# Fitting an antibody Fv to ribosomal protein S24e

The target was 30S ribosomal protein S24e from Bacteroidota: MKKESKILTLHPEGKKGVNISLTRYEQIKKFIIDTVRTKKEISFGALADLAVSKLTGKFDGKVTWYIVTVKLDLEARRMIERIPGTSPHQLRIPAKKPTDPKK

The starting antibody Fv: VH: EVKLEESGGGLVQPGGSMKLSCVASGIKFKVREMSWVRQSPEKGLEWVAEIYKNKNGVATHYAASVKGRFTISRDDSKSSVYLQMNNLRPEDTGIYYCTTPASYIPNKDYWGQGTSLTVSS VL: DIVLTQSPASLAVSLGQRATISCRASESIDGGPFNYFNWFQQRPGQPPKLLIYATSNLASGVPARFSGSGSGTDFSLNIHPMEEDDTAMYFCQQLDLHTQTFGGGTKLEIK

The predicted pose of the binder on its target:
């Protein structure tokens, strides 16, 4: 019996997320983070092209849909950020910002 | 440059059959999702079918109005997508566009010029 | 299925003025990544061309005089200032995972 853990995704505008397979989520999250980190800055269109090129036929789902779903979640969690006012839409790993850490 | 070129349209009687073709260039076809959208004066733009590949093979989806009558297929070696249309009705009349349905991803939405289908006695 | 109702069906706008096209969804389009809302421009004799994606983002090469807005059930396309090249049909679109729905279209002309 296989029962897959799920995750409820977030949305940066506070819209309702989607409850998806944790395995699929983690696979796409790893791809996005690794790609954005390596490229330093990448348009969302280019990120999606790479995802389609590398994951089609190897991923259990519609790659374009999952790349958008997980990208929105990662933006909401501040693990990636879009650069305001860019066209095409650019993504980067956020610079570490001052926080109020408790020690 | 991305090009999508449809062909195979024409005049057909109700109850007849027709197969549309679309040849793609300038994209990595074997990894792309493909779709058919039709346009008529009475119904405007109407999505018809999609085809994509996943881990388990080829996945397809259809609009309710064509399900059971139309079959979308692809041949990656020819960079082509097809639409087999059976038991055609007058309401299937329109211009059929081959598309890459990624309008939620910037600059990835491509459309062909369309091929005309007329279903009339 | 979601029904998209555009208004007006036809619009004539003087050169340099503002054109506003509305699109209303039969159900709220808030919720998850299934609910992308887009605008297309279709010039005579041409296929539709993406203009605005995800409510308010300009597609590549689209002039800043185009803008989109909205949420829930109510969405708008604005053109300001109106130019001669903007004479076309305009369609709103909603995307789900496996389906697409289009509005009935708005014919925009110079008056």
């Amino acid at each position: 019996m296989k029962k897959e853990s799920k995750i409820l995704t977030l949305h940066p505008e506070g819209k309702k997320g989607v409850n998806i397979s944790l395995t699929r989520y983690e696979q796409i999250k790893k791809f996005i983070i690794d790609t954005v980190r390596t490229k330093k800055e990448i348009s969302f269109g280019a990120l999606a092209d790479l995802a389609v090129s590398k994951l089609t036929g190897k991923f259990d789902g519609k790659v374009t849909w999952y790349i958008v779903t997980v990208k929105l979640d990662l933006e909401a969690r501040r693990m990636i950020e879009r650069i305001p006012g860019t066209s095409p839409h650019q993504l980067r790993i956020p610079a570490k910002k001052p926080t109020d850490p408790k020690k | 440059e991305v090009k999508l070129e449809e062909s195979g349209g024409g005049l057909v009687q109700p109850g007849g059959s027709m197969k549309l073709s679309c040849v793609a260039s300038g994209i990595k076809f074997k990894v792309r999702e493909m779709s058919w959208v039709r346009q008529s004066p009475e119904k405007g733009l109407e999505w018809v079918a999609e085809i994509y590949k996943n881990k388990n093979g080829v996945a397809t989806h259809y609009a309710a109005s064509v399900k059971g009558r139309f079959t979308i297929s692809r041949d990656d070696s020819k960079s082509s997508v097809y639409l087999q249309m059976n038991n055609l009705r007058p309401e299937d009349t329109g211009i059929y566009y081959c598309t890459t349905p990624a309008s939620y991803i910037p600059n990835k939405d491509y459309w062909g010029q369309g091929t005309s289908l007329t279903v009339s006695s | 299925d979601i029904v998209l109702t555009q208004s007006p069906a036809s619009l004539a706008v003087s050169l340099g003025q503002r054109a506003t096209i509305s699109c209303r969804a039969s159900e709220s389009i808030d919720g998850g990544p299934f609910n992308y809302f887009n605008w297309f421009q279709q010039r005579p004799g041409q296929p539709p061309k993406l203009l605005i994606y995800a409510t308010s983002n300009l597609a590549s090469g689209v002039p800043a005089r185009f803008s989109g807005s909205g949420s829930g059930t109510d969405f708008s396309l604005n053109i300001h200032p109106m130019e001669e090249d903007d004479t076309a049909m305009y369609f709103c679109q909603q995307l789900d995972l496996h389906t697409q729905t289009f509005g009935g279209g708005t014919k925009l002309e110079i008056k």

The site joined a target loop, Thr56 to Lys62, with helices presenting hydrophobic Phe44, Trp65, Val68 and Leu72. The heavy chain (VH) followed the loop and surrounded target Lys62, while the light chain (VL) covered the patch around target Trp65.

All structures and binding effects were computed by a prediction model, not measured. Numbering is sequential along each chain. Binder residues are labelled VH or VL; all others are the target's. Each candidate was built on the working design, the best so far, and only improvements were carried forward.

## Candidate 1

VH p.Asn54Ser came with VL p.Gly32Val and p.Tyr36Phe. The asparagine had grazed the loop, the glycine hydrogen-bonded to Lys16's backbone, and the tyrosine touched Val68.

The model estimated that these replacements boosted binding, making this the working design. VH Ser54 hydrogen-bonded to the Phe59 and Gly61 backbone, VL Val32 met Val18, Trp65 and Thr69, and VL Phe36 added Trp65. Both loop bonding and hydrophobic burial may have helped.

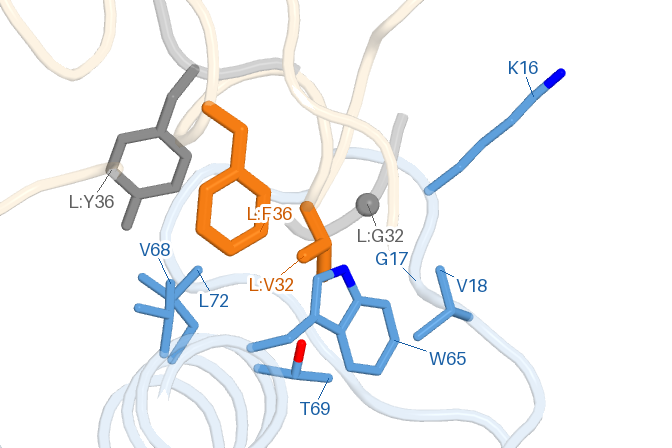
VL p.Gly32Val and p.Tyr36Phe near Val18, Trp65 and Val68, with old side chains gray, new ones orange and target residues blue. Throughout, dashed lines are the polar contacts of just the one model drawn; only those that persist from model to model count as bonds in the text.

## Candidate 2

VH p.Glu33Val, p.Lys55Arg and p.Tyr104Lys changed residues touching Lys62 and Thr64, the loop, and Val68, respectively. VL p.Gly31Trp replaced a glycine skimming Lys16.

This candidate was predicted to fall far short of the working design. VH Lys104 formed a salt bridge with Asp49 and VL Trp31 reached Val18, but VH Val33 held no stable contact. Losing the glutamate's charge beside Lys62 plausibly hurt.

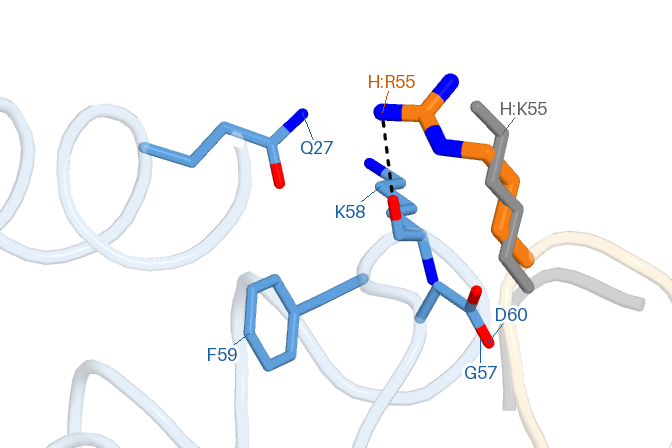
VH p.Lys55Arg beside Lys58, Phe59 and Asp60.

## Candidate 3

VH p.Ser54Met and p.Lys55Tyr altered two residues hydrogen-bonded to the loop, and VL p.Asn35Val one bonded to His11.

The predicted effect on binding was about neutral. VH Met54 lay against Asp60 and Gly61, perhaps offsetting the lost bonds, while VL Val35 disengaged. VH Tyr55 kept its backbone bond to Phe59, which needs no particular side chain.

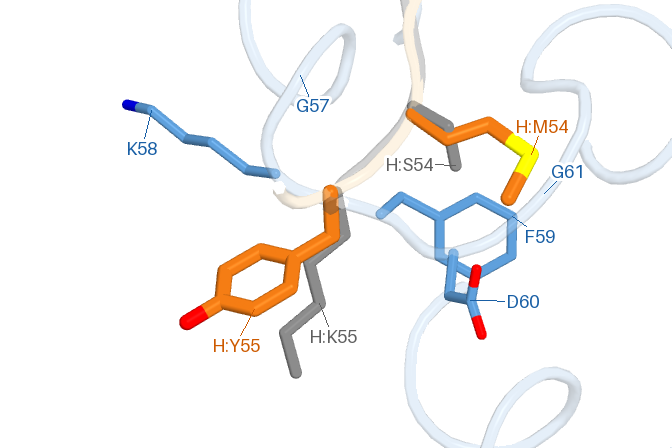
VH p.Lys55Tyr and p.Ser54Met along Gly57 to Gly61.

## Candidate 4

VH p.Tyr52His replaced a ring resting on Lys62, VH p.Ser54Ile the loop-bonded serine, and VL p.His98Tyr a residue grazing Lys62.

The model expected a looser partner for the target. VH His52 still touched Lys62, VH Ile54 met Gly61, and VL Tyr98 made no lasting contact. The smaller ring may have covered Lys62 less well.

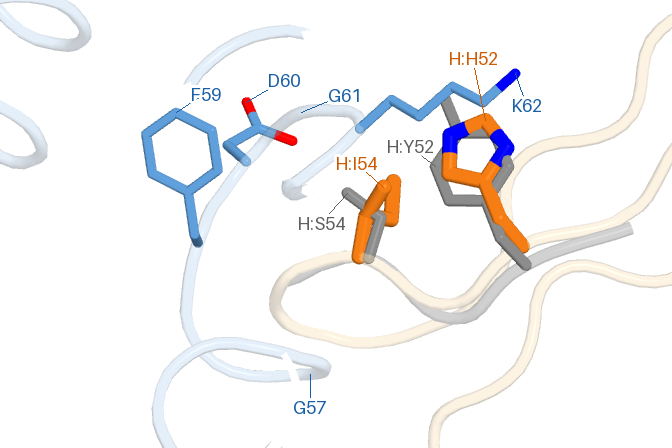
VH p.Ser54Ile and p.Tyr52His near Gly61 and Lys62.

## Candidate 5

VH p.Val31Leu and p.Lys108Met accompanied VL p.Leu97Glu. The valine had touched Val52 and Thr56, the lysine paired with Asp49, and the leucine leaned on Trp65.

Predicted affinity fell as a result. VH Leu31 shifted from Val52 to Ser53, and VL Glu97 hydrogen-bonded to Tyr66. Uncharged VH Met108 could not keep the salt bridge, a possible cause.

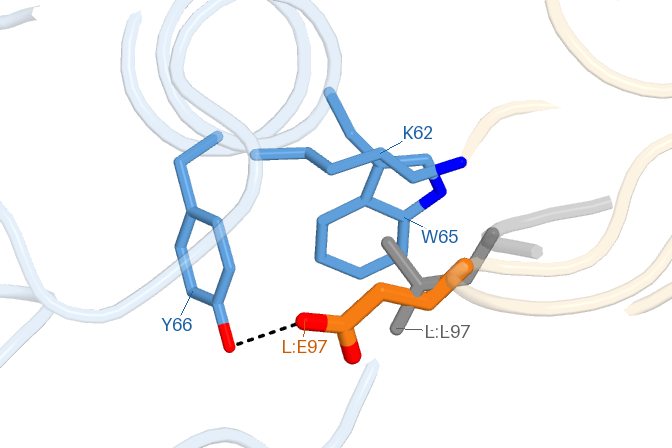
VL p.Leu97Glu beside Lys62, Trp65 and Tyr66.

## Candidate 6

VH p.Val31Tyr and p.Lys53Tyr changed two neighbours of Thr56, while VL p.Phe36Leu replaced the ring against Trp65 and Val68.

Modelled binding deteriorated sharply. Both tyrosines touched Thr56, but VH Ser54 lost its backbone partners and VL Leu36 hardly reached Trp65. The bulky rings may have disturbed the fit along the loop.

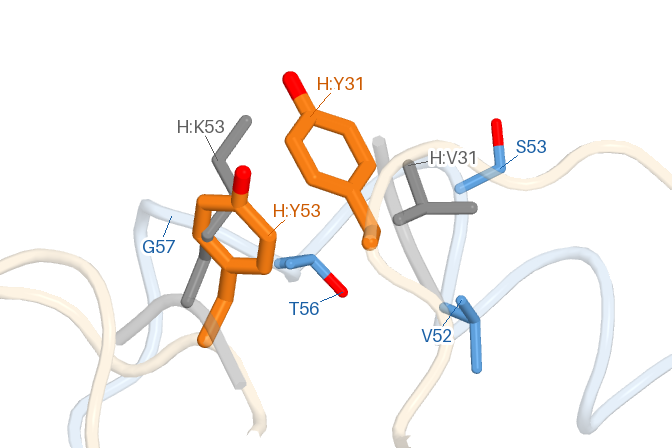
VH p.Val31Tyr and p.Lys53Tyr near Val52 and Thr56.

## Candidate 7

VH p.Tyr52Met, VH p.Lys53Tyr and VL p.Asp30Ala replaced the ring on Lys62 and residues brushing Thr56 and Lys16.

The model estimated that binding was greatly diminished. It could not place the antibody reliably, so no contacts explained the result.

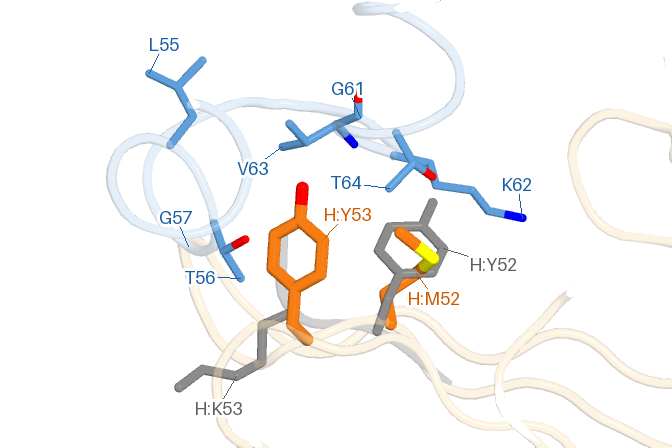
VH p.Lys53Tyr and p.Tyr52Met overlaid on the earlier pose, near Thr56 and Lys62.

## Candidate 8

VH p.Lys53Arg and p.Ser54Ile joined VL p.Asn35Phe. The lysine had skimmed Thr56 and Gly57, the serine bonded to the loop, and the asparagine contacted His11 and Leu72.

This candidate outperformed the working design in predicted binding and succeeded it. VH Arg53 settled on Gly57, VH Ile54 on Gly61, and VL Phe35 on Val68. Packing apparently outweighed the lost hydrogen bonds, as glycines leave backbone open to close contact. The same isoleucine appeared in candidate 4, so its companions mattered.

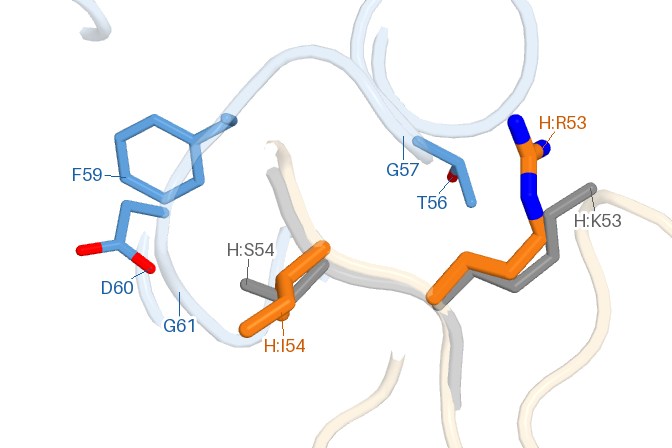
VH p.Ser54Ile and p.Lys53Arg beside Gly57 and Gly61.

## Candidate 9

VH p.Ile54Met and p.Ile105Ser changed residues on Gly61 and Ala48; VL p.Pro33Leu changed one with no regular partner.

The computed effect on binding was roughly neutral. VH Met54 moved to Asp60, VH Ser105 hydrogen-bonded to Asp49, and VL Leu33 stayed free, suggesting an even exchange.

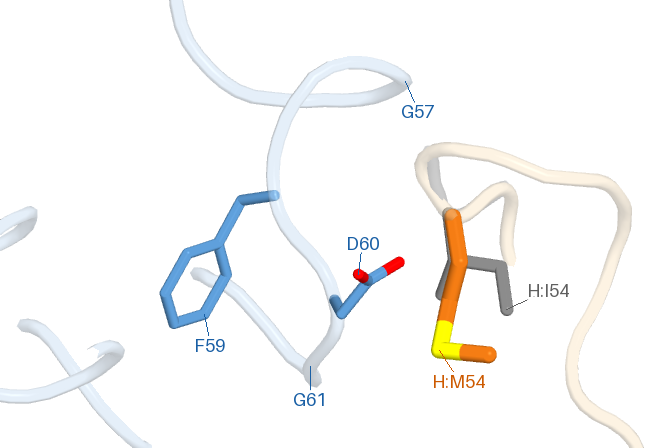
VH p.Ile54Met near Asp60 and Gly61.

## Candidate 10

VH p.Lys30Arg and p.Ile105Ser came with VL p.Leu97Glu and p.His98Asp. The VH residues had grazed Thr56 and touched Ala48; the leucine contacted Lys62 and Trp65, and the histidine brushed Lys62.

The model expected a tighter partner, and this became the working design. VL Glu97 retained the Trp65 contact and backbone bond to Lys62, and VL Val32 regained Trp65. Added negative charge near Lys62 may have helped, though no new salt bridge appeared.

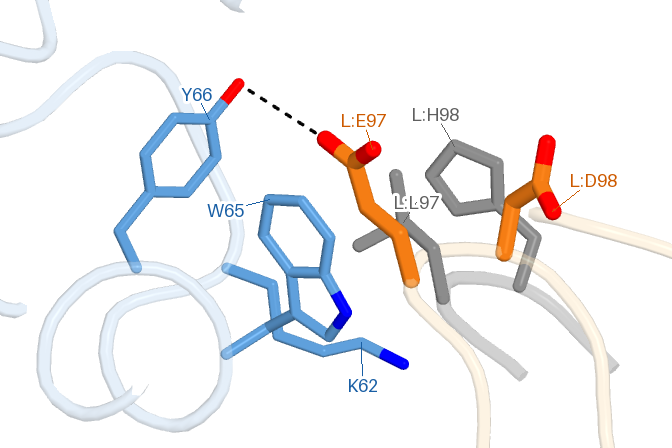
VL p.Leu97Glu and p.His98Asp near Lys62 and Trp65.

## Candidate 11

VH p.Ile54Ser replaced the residue on Gly61, while VL p.Pro33Arg and p.Leu95Glu changed two without stable target contacts.

Predicted affinity was lost. Neither new VL residue engaged, and VH Ser54 only skimmed the loop, apparently surrendering packing without recovering its earlier hydrogen bonds.

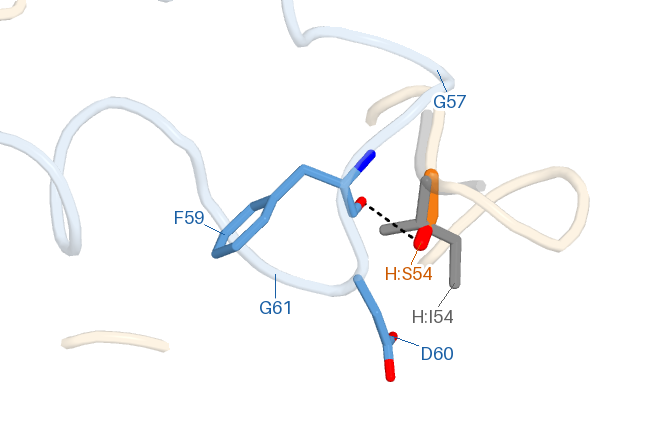
VH p.Ile54Ser beside Phe59 and Gly61.

## Candidate 12

VH p.Val31Leu altered the contact with Val52 and Thr56. VH p.Asp109Asn and VL p.Leu95Glu changed unengaged residues.

Modelled binding stayed about the same. VH Leu31 again swapped Val52 for Ser53, and the other two remained free. VH Glu33 lost its hydrogen bond to Thr64, suggesting that this bond alone was dispensable.

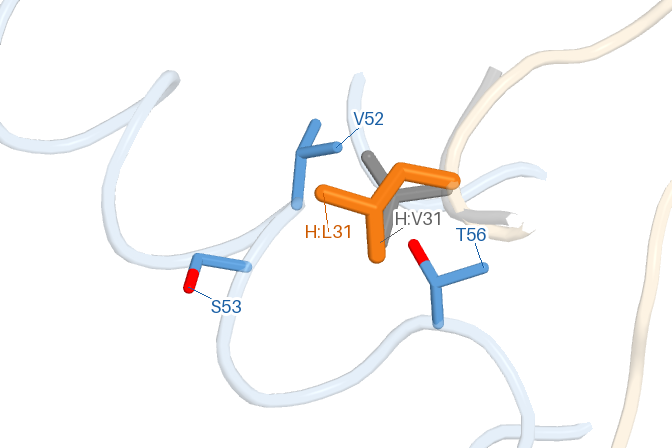
VH p.Val31Leu near Val52, Ser53 and Thr56.

## Candidate 13

VH p.Glu33Leu, VH p.Tyr52Asp and VL p.Asp96Asn changed three partners of Lys62, and VH p.Lys108Arg a residue grazing Asp49.

The model estimated far weaker binding and found no dependable arrangement for the complex. Disruption around Lys62 was plausible, but there were no contacts to check.

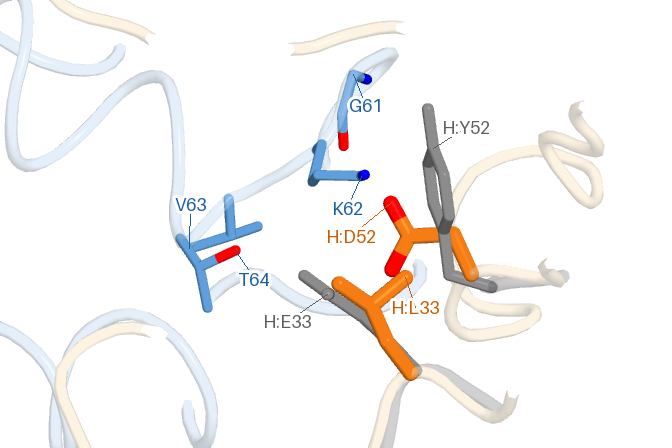
VH p.Tyr52Asp and p.Glu33Leu overlaid on the earlier pose, near Lys62 and Thr64.

## Candidate 14

VH p.Ile54Asn replaced the residue on Gly61, VL p.Val32Leu and p.Glu97Leu two on Trp65, and VL p.Asp98Asn an unengaged one.

This candidate underperformed the working design in predicted binding. VH Asn54 merely brushed the loop, and VL Leu32 kept Thr69 but lost Trp65. Poorer packing or the two missing negative charges could have been responsible.

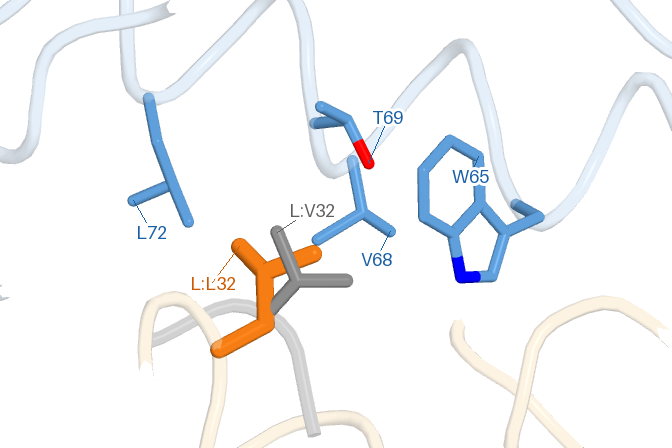
VL p.Val32Leu beside Trp65 and Thr69.

## Candidate 15

VH p.Ser103Glu and p.Tyr104Phe changed residues on Thr64 and Phe44, while VL p.Phe36Ser and p.Glu97Tyr changed two on Trp65.

The predicted effect on binding was close to neutral. VH Phe104 nestled among Phe44, Ala48 and Val68, and VL Tyr97 reached Tyr66. However, VL Ser36 lost contact and VH Glu103 approached the like-charged Asp49, so gains and losses probably cancelled.

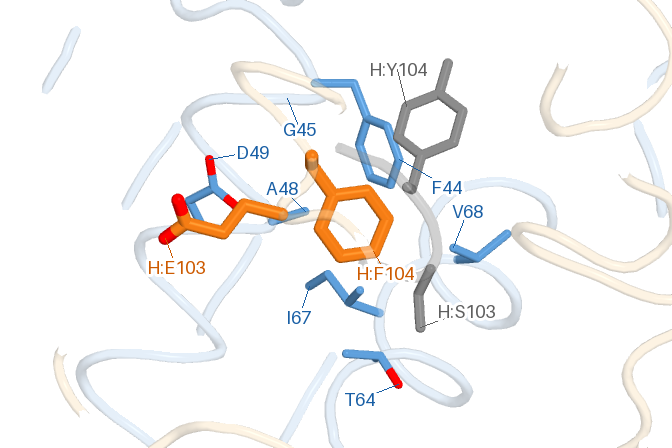
VH p.Tyr104Phe and p.Ser103Glu near Phe44, Asp49 and Val68.

## Candidate 16

VH p.Val31Asn, p.Glu33Asn and p.Ile54Leu replaced residues touching Val52, Lys62 and Gly61, respectively. VL p.Asp96Val changed one whose backbone bonded to Lys62.

Computed affinity dropped steeply. VH Asn31 bonded to Ser53, VH Leu54 met Asp60, and VL Val96 kept its bond, but VH Asn33 left Lys62 and Thr64. Removing two acids near the lysine was the likeliest cost.

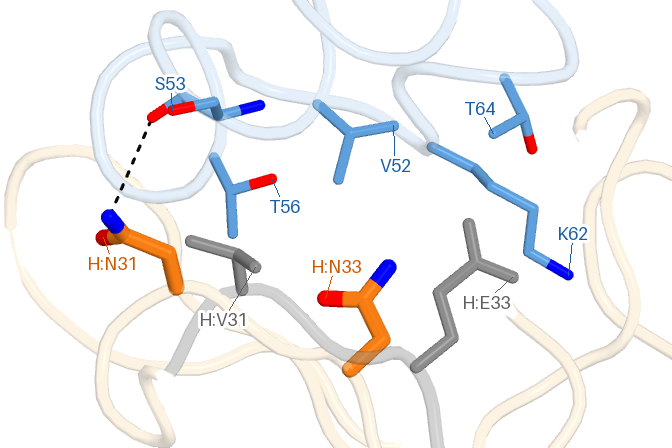
VH p.Val31Asn and p.Glu33Asn near Ser53, Lys62 and Thr64.

## Candidate 17

VH p.Glu50Ala replaced Lys62's salt-bridge partner, VH p.Ser103Arg a residue on Thr64, and VL p.Val32Thr one on Trp65 and Thr69.

Modelled binding deteriorated greatly. VH Ala50 lost the bridge, VH Arg103 brought positive charge beside Lys62, and VL Thr32 left the helix. VH Glu33 now paired with Lys62, apparently too little compensation.

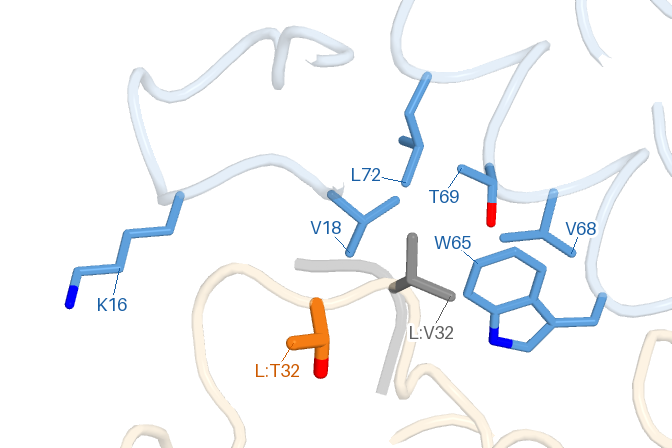
VL p.Val32Thr near Val18, Trp65 and Thr69.

## Candidate 18

VH p.Glu33Asn, p.Arg53Ser and p.Tyr104Leu changed the residues against Lys62 and Thr64, Gly57, and Phe44, respectively.

The model estimated that binding was much diminished. VH Leu104 added Ala48 and Val68, but VH Asn33 and VH Ser53 scarcely reached the target. Extra helix packing seemingly could not replace the hold on the loop.

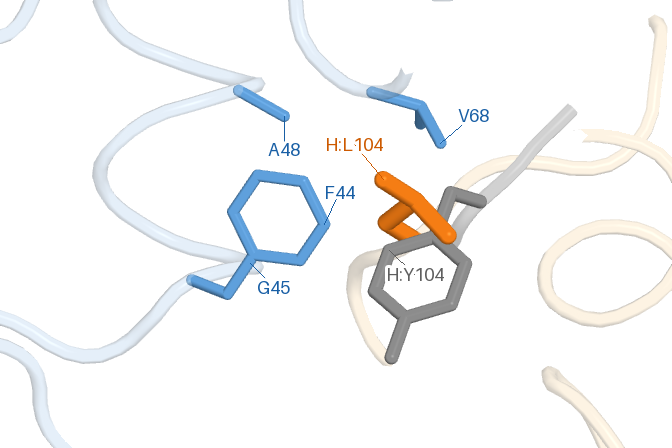
VH p.Tyr104Leu beside Phe44, Ala48 and Val68.

## What the target wants

The best design was candidate 10, predicted to bind far better than the start: VH: EVKLEESGGGLVQPGGSMKLSCVASGIKFRVREMSWVRQSPEKGLEWVAEIYRIKNGVATHYAASVKGRFTISRDDSKSSVYLQMNNLRPEDTGIYYCTTPASYSPNKDYWGQGTSLTVSS VL: DIVLTQSPASLAVSLGQRATISCRASESIDGVPFFFFNWFQQRPGQPPKLLIYATSNLASGVPARFSGSGSGTDFSLNIHPMEEDDTAMYFCQQLDEDTQTFGGGTKLEIK

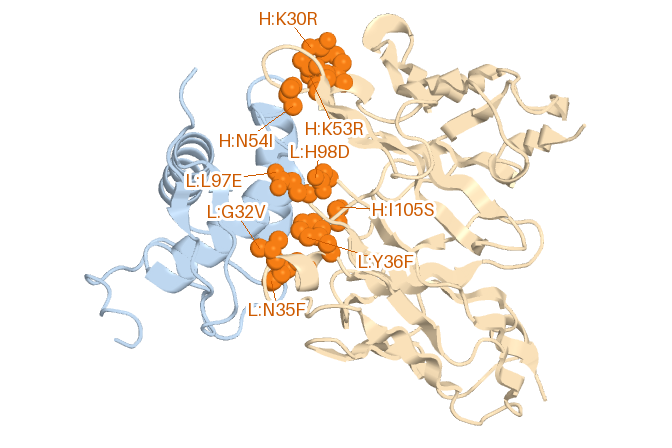
The final complex, with the target pale blue, the binder pale orange and changed side chains as orange spheres.

Replacements always came in groups, so preferences at single positions remain inferences. Most consistently, the predictions favored acidic and aromatic surroundings for target Lys62: VH Glu33, VH Glu50 and VH Tyr52, with acids at VL 96 to 98 nearby. Every candidate replacing one of those three VH residues fared worse.

Along the target loop, they favored VH Arg53 and a hydrophobic isoleucine or methionine at VH 54, with the VH 55 backbone bonded to Phe59. Over Trp65, Val68 and Leu72, they favored compact VL Val32 and phenylalanines at VL 35 and 36, although losing the latter ring was tolerated alongside new packing elsewhere.

The predictions argued against tyrosine at VH 53, a larger or more polar residue at VL 32 and, above all, stripping negative charge from around target Lys62.